Nanobody substitutions against a KTSC domain-containing protein

The target is a KTSC domain-containing protein from Pedobacter agri.

Target sequence: MKNYQLTITVGTDNRKFDLAEYMFHDGERCKYHVFENGILLAAFVPDHHNFLQLCKNPGHLDDDLVDLLADSLESHIPPIPKVI

Starting nanobody (the binder), numbered sequentially along its chain: DVQLVESGGGSVQAGGSLRLSCAASGRTSSLKVMAWFRQAPGKEREFVVAIKLSSGRTSYADSVKGRFTISVDNAKDTVYLQMNSLKPEDTAVYYCAADRRHPPGGGEYLYWGLGTQVTVSS

Structures and effects on binding are all computed predictions, not measurements.

Step 1. K52R, G105S and Y109K enter the starting design together. In CDR2, Lys52 packs against target Phe51 and Glu74 and forms salt bridges with Asp71 and Glu74. In CDR3, Gly105 grazes target Arg29, and Tyr109 hydrogen-bonds to target His49. The variant is predicted to bind worse. It cannot be placed reliably on the target, and no single substitution can be blamed.

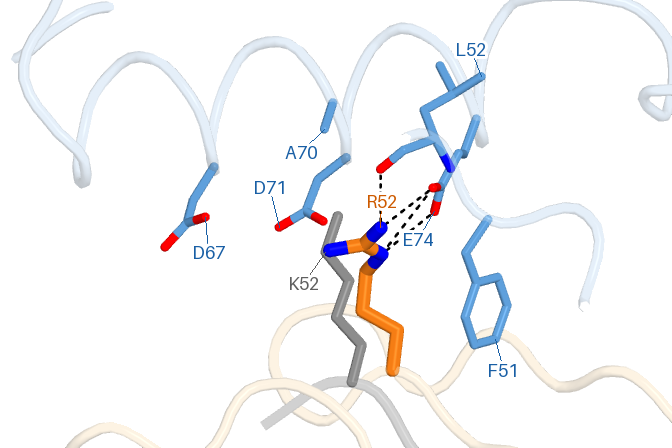
K52R near target Phe51, Asp71 and Glu74, with the old side chain gray, the new one orange and target residues blue. Dashes in these pictures mark polar contacts in a single prediction; the text goes by what most predictions agree on, which may be fewer bonds.

Step 2. K52H alone replaces the lysine that bridges target Asp71 and Glu74. Computed binding goes down, and the binder's placement is uncertain. Histidine is shorter and mostly uncharged, so it probably cannot satisfy the two carboxylates.

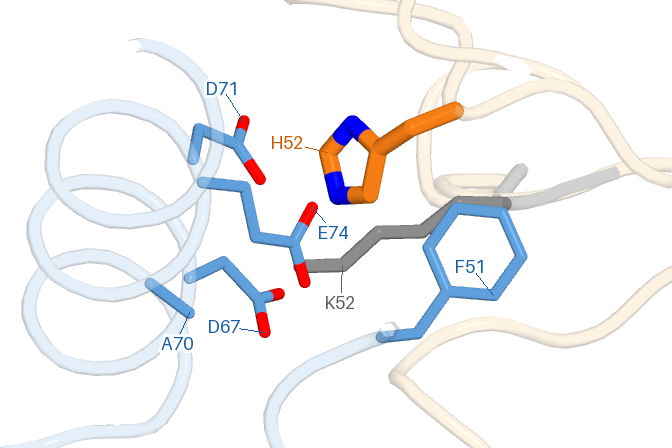
K52H with target Phe51, Asp71 and Glu74.

Step 3. P104N changes a CDR3 proline that has no consistent target contact. Predicted binding is about the same. Asn104 only brushes target Val45, apparently adding little, and the starting design remains the running best.

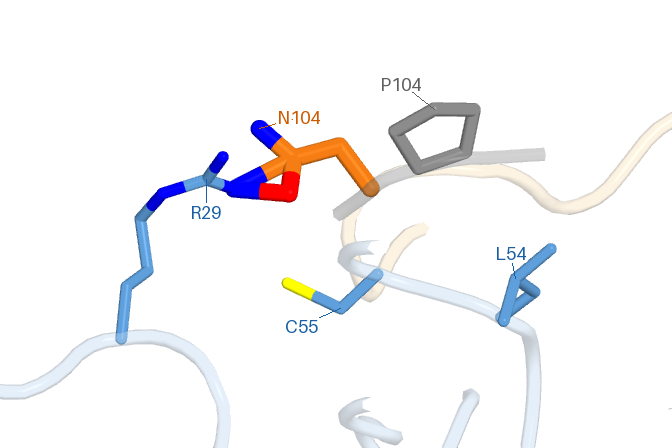
P104N with target Arg29, Leu54 and Cys55.

Step 4. R57E, R101M and G105S are combined. Arg57 in CDR2 lies against target Phe51 and forms a salt bridge with Glu74, Arg101 in CDR3 has no regular partner, and Gly105 skims target Arg29. The set is expected to reduce affinity, and no dependable binding arrangement emerges. Repulsion between Glu57 and target Glu74 is a plausible cause, though it is not tested alone.

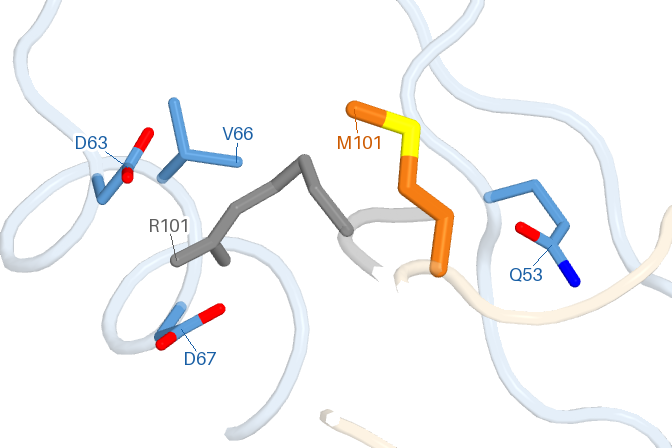
R101M with target Asp63, Val66 and Asp67, the variant overlaid on the earlier design's pose.

Step 5. K52Q and S54R alter the CDR2 lysine and a nearby serine, which touches target Asp67 and hydrogen-bonds to Asp71. By the model, this variant is less likely to bind. Its position on the target is unresolved. Glutamine lacks the lysine's charge, and an arginine two residues along does not appear to compensate.

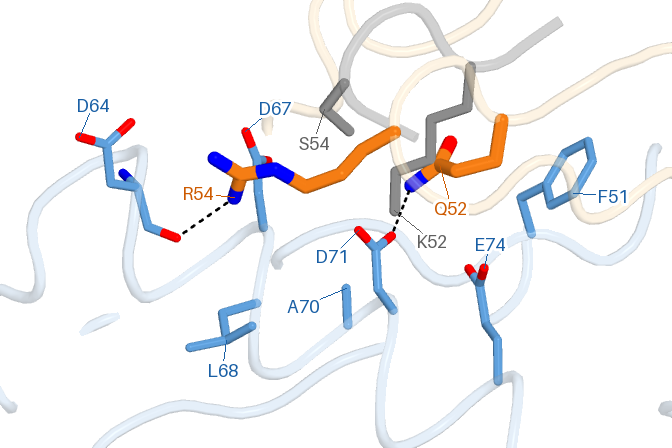
K52Q and S54R with target Phe51, Asp67, Asp71 and Glu74.

Step 6. K52T puts a small, branched side chain in place of the lysine paired with target Asp71 and Glu74. It is predicted to impair binding, again leaving no well-defined complex. The histidine and threonine results suggest a need for reach and positive charge. Arginine has both but appears only in a combination that also fares worse, so the lysine's shape may matter too.

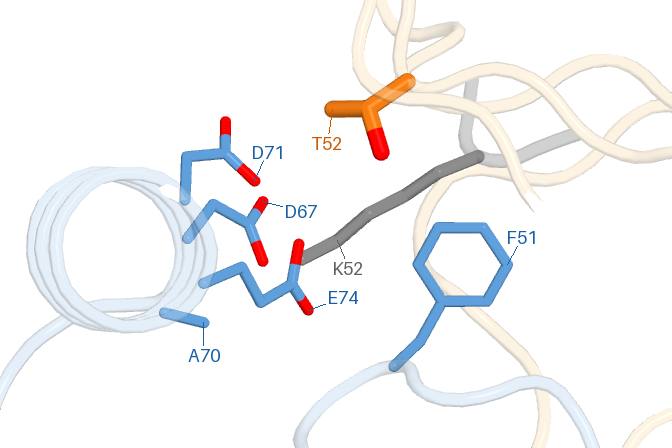
K52T with target Phe51, Asp71 and Glu74.

Step 7. I51V trims a CDR2 isoleucine that makes only glancing contact with target Phe51. Computed binding hardly moves. Val51 is equally peripheral, while binder Arg57 gains a hydrogen bond to the backbone of target Glu74 and binder Ser54 stops packing on Asp67. These small changes may cancel, and the running best is unchanged.

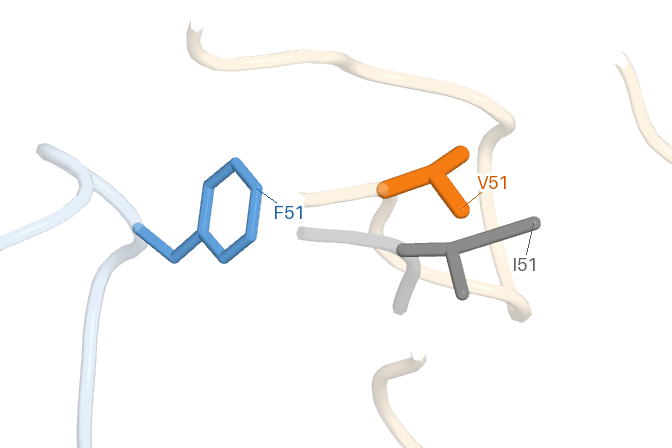
I51V with target Phe51.

Step 8. V33R replaces a CDR1 valine that just reaches target Phe51. Affinity is expected to stay much the same. Arg33 forms a salt bridge with target Asp47, but binder His102 loses its contact with target Gln53. The new ion pair may scarcely repay the cost of shedding water, and the substitution is not kept.

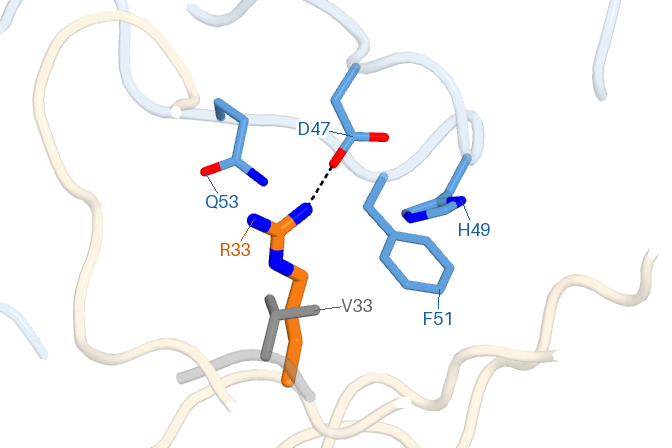
V33R with target Asp47, His49, Phe51 and Gln53.

Step 9. I51Y and S59D both fall in CDR2, where Ile51 grazes target Phe51 and Ser59 rests against target His49 and Phe51. The pair is predicted to improve binding and becomes the running best. Asp59 keeps the serine's contacts and adds a hydrogen bond to target His49 and a salt bridge with Lys82, while Tyr51 stays marginal. The carboxylate's fit to these two partners is the likelier explanation, although neither substitution is isolated.

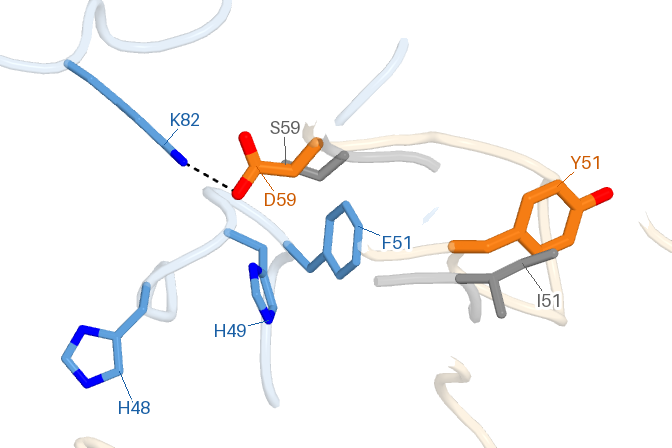
S59D and I51Y with target His48, His49, Phe51 and Lys82.

Step 10. A50L and H102F enlarge two side chains. Ala50 in CDR2 sits against target His49 and Phe51, and His102 in CDR3 against Gln53. The variant is predicted to bind worse than the running best. Leu50 keeps the alanine's partners and Phe102 meets target Phe51, but the binder shifts. Its Pro103 now touches target Gln53, while its Val33, Lys52 and Ser54 lose packing on target Phe51, Glu74 and Asp67, respectively. Extra bulk around the target's aromatic ring may push CDR2 out of place.

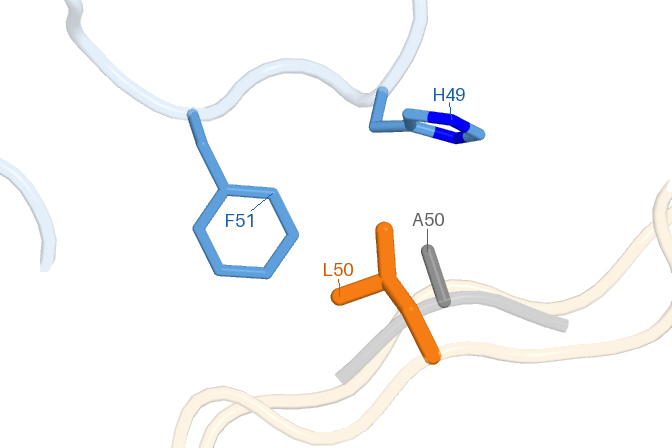
A50L with target His49 and Phe51.

Step 11. D99N removes a negative charge from a CDR3 position with no lasting target contact. Computed binding goes up, and the substitution joins the running best. Asn99 still has no partner, but binder Arg101 now packs on target Asp63 and hydrogen-bonds to its backbone. Binder Lys32 trades its salt bridge with target Asp67 for a hydrogen bond to the Leu52 backbone, and binder Ala50 leaves target Phe51. The effect seems indirect, perhaps through loop shape or reduced repulsion from the target's acidic helix.

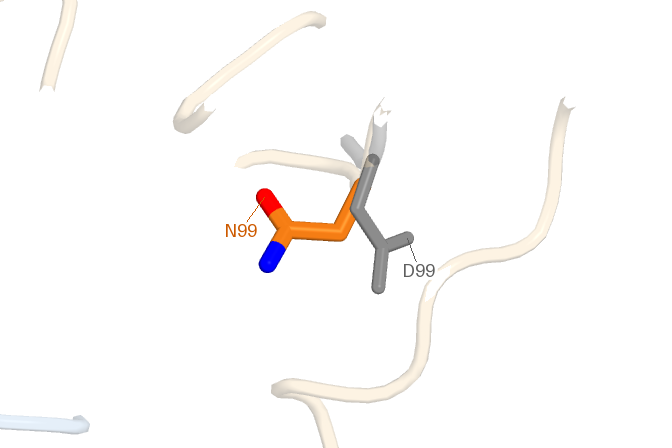
D99N, with no target residue close enough to be drawn.

Step 12. R57K and R101Y replace two arginines. Arg57 contacts target Phe51 and pairs with Glu74, while Arg101 now forms salt bridges with target Asp64 and Asp67 besides touching Asp63. The combination is expected to reduce affinity. In a shifted pose, Lys57 keeps target Phe51 and hydrogen-bonds to the Asn50 backbone but loses Glu74, and Tyr101 finds no stable partner. Binder Lys32 picks up target Asp63 and Asp67, which seems too little to offset the arginines' lost salt bridges.

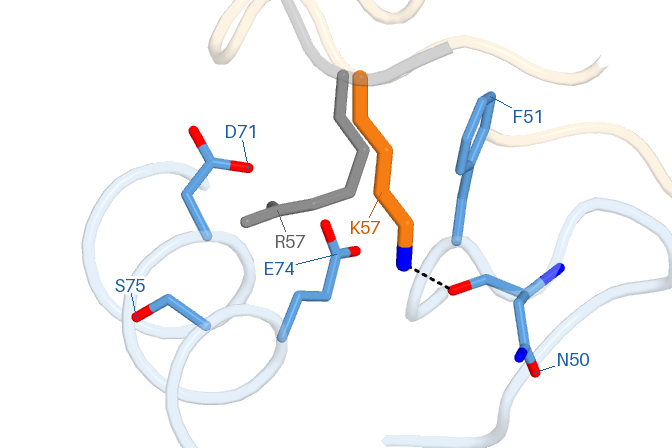
R57K with target Asn50, Phe51 and Glu74.

Step 13. H102V, G106F and E108G all lie in CDR3. His102 by now packs against target Leu54, Asp63, Val66 and Asp67 and hydrogen-bonds to Asp67. Gly106 grazes target Gln53, and Glu108 has no regular contact. By the model, the variant is more likely to bind, making it the running best. Val102 merely brushes target Gln53, and neither Phe106 nor Gly108 engages the target. However, binder Lys32 now bridges target Asp63 and Asp67, Ala50 regains target Phe51, and Arg101 lies on target Leu54 and Val66 while pairing with both aspartates. Removing the histidine may make room for these basic side chains, and losing Glu108 may ease repulsion, but the contributions cannot be separated.

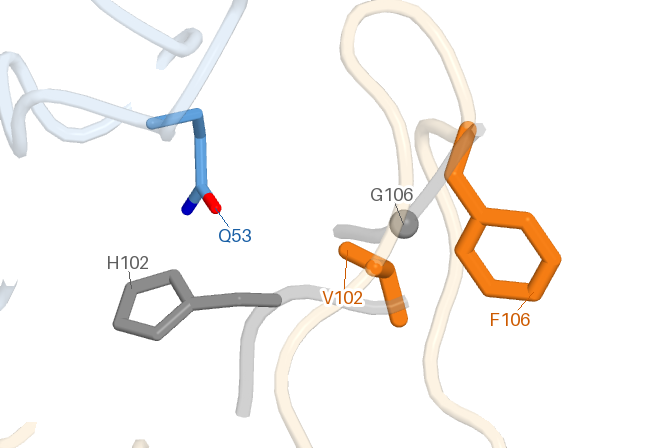
H102V and G106F with target Gln53, the old binder overlaid on the new pose.

Step 14. A50V, S55Q and R101G come together. Ala50 contacts target His49 and Phe51, Ser55 in CDR2 touches target Asp71, and Arg101 spans target Leu54, Val66, Asp63 and Asp67. Computed binding drops sharply. Val50 and Gln55 retain the old partners, but Gly101 holds none. The binder shifts, gaining CDR3 backbone hydrogen bonds to target Gln53 while its Lys32 loses target Asp63 and its Val33 loses Phe51. The missing arginine is the most visible loss, though crowding at position 50 may contribute.

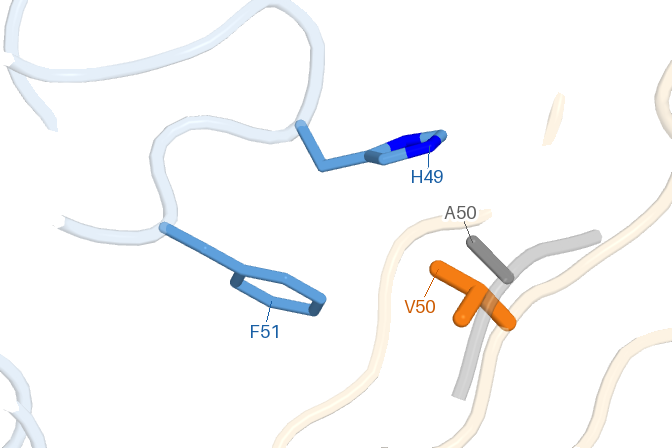
A50V with target His49 and Phe51.

Step 15. V33I is combined with two reversions, D59S and N99D. Val33 packs against target Phe51, Asp59 engages target His49 and Lys82, and Asn99 has no direct partner. This variant is predicted to bind far worse. Ile33 still meets target Phe51, but Ser59 lacks the hydrogen bond and salt bridge. The pose moves, separating binder Ala50 from target His49 and Phe51, and binder Lys32 from Asp63. The result fits useful roles for Asp59 and Asn99, although the larger isoleucine could share the blame.

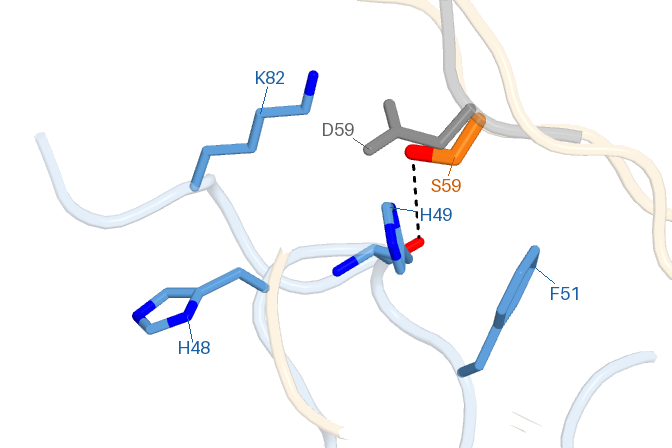
D59S with target His49, Phe51 and Lys82.

Step 16. K32L replaces the CDR1 lysine that forms salt bridges with target Asp63 and Asp67. It is predicted to impair binding severely. Leu32 only skims target Gln53 and Asp67, and binder Arg101 exchanges packing on target Val66 for Asp63. With no other substitution involved, the likely cause is the loss of a positive charge beside two carboxylates.

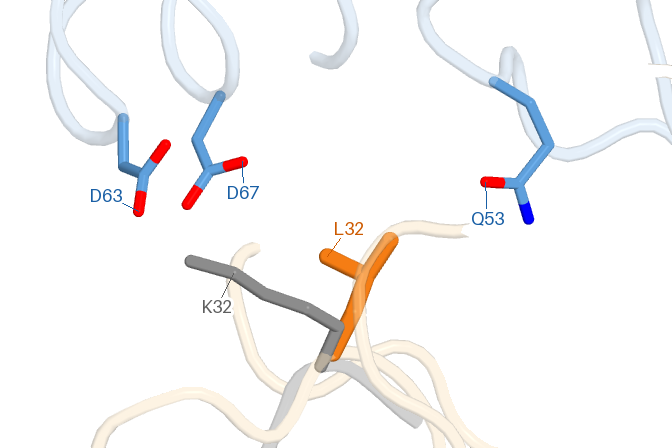
K32L with target Gln53, Asp63 and Asp67.

The best design overall comes from step 13 and carries I51Y, S59D, D99N, H102V, G106F and E108G. It is predicted to bind far better than the starting nanobody, with a confidently modelled interface.

Final sequence: DVQLVESGGGSVQAGGSLRLSCAASGRTSSLKVMAWFRQAPGKEREFVVAYKLSSGRTDYADSVKGRFTISVDNAKDTVYLQMNSLKPEDTAVYYCAANRRVPPGFGGYLYWGLGTQVTVSS

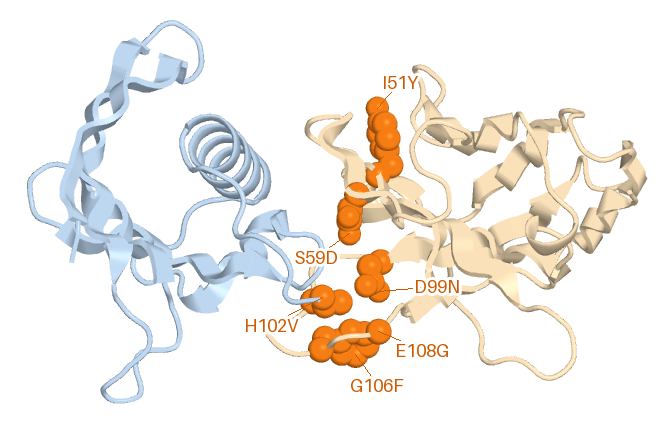
The final complex, with the target pale blue, the binder pale orange and side chains that differ from the start as orange spheres.

Against this target, the predictions favor long, positive side chains along the acidic helix. Binder Lys32 and Arg101 meet target Asp63 and Asp67, binder Lys52 meets Asp71 and Glu74, and binder Arg57 also pairs with Glu74. The two lysines have the firmest support, from single substitutions. Binder Ser54 and Ser55 add small polar contacts at target Asp71.

Around target His49 and Phe51, the favored design packs closely with binder Val33, Phe47 and Ala50, and hydrogen-bonds to His49 through Tyr109. A negative charge suits binder position 59, where aspartate reaches target His49 and Lys82. In CDR3, neutral asparagine is preferred to aspartate at 99, and Pro104 ends up against target Val45 and Cys55.

The predictions argue against neutralizing or reversing the charges facing the helix and, less firmly, against enlarging Ala50, which is tested only in combinations. Even arginine and lysine should not be assumed interchangeable, and an added salt bridge, as with Arg33, need not raise predicted affinity.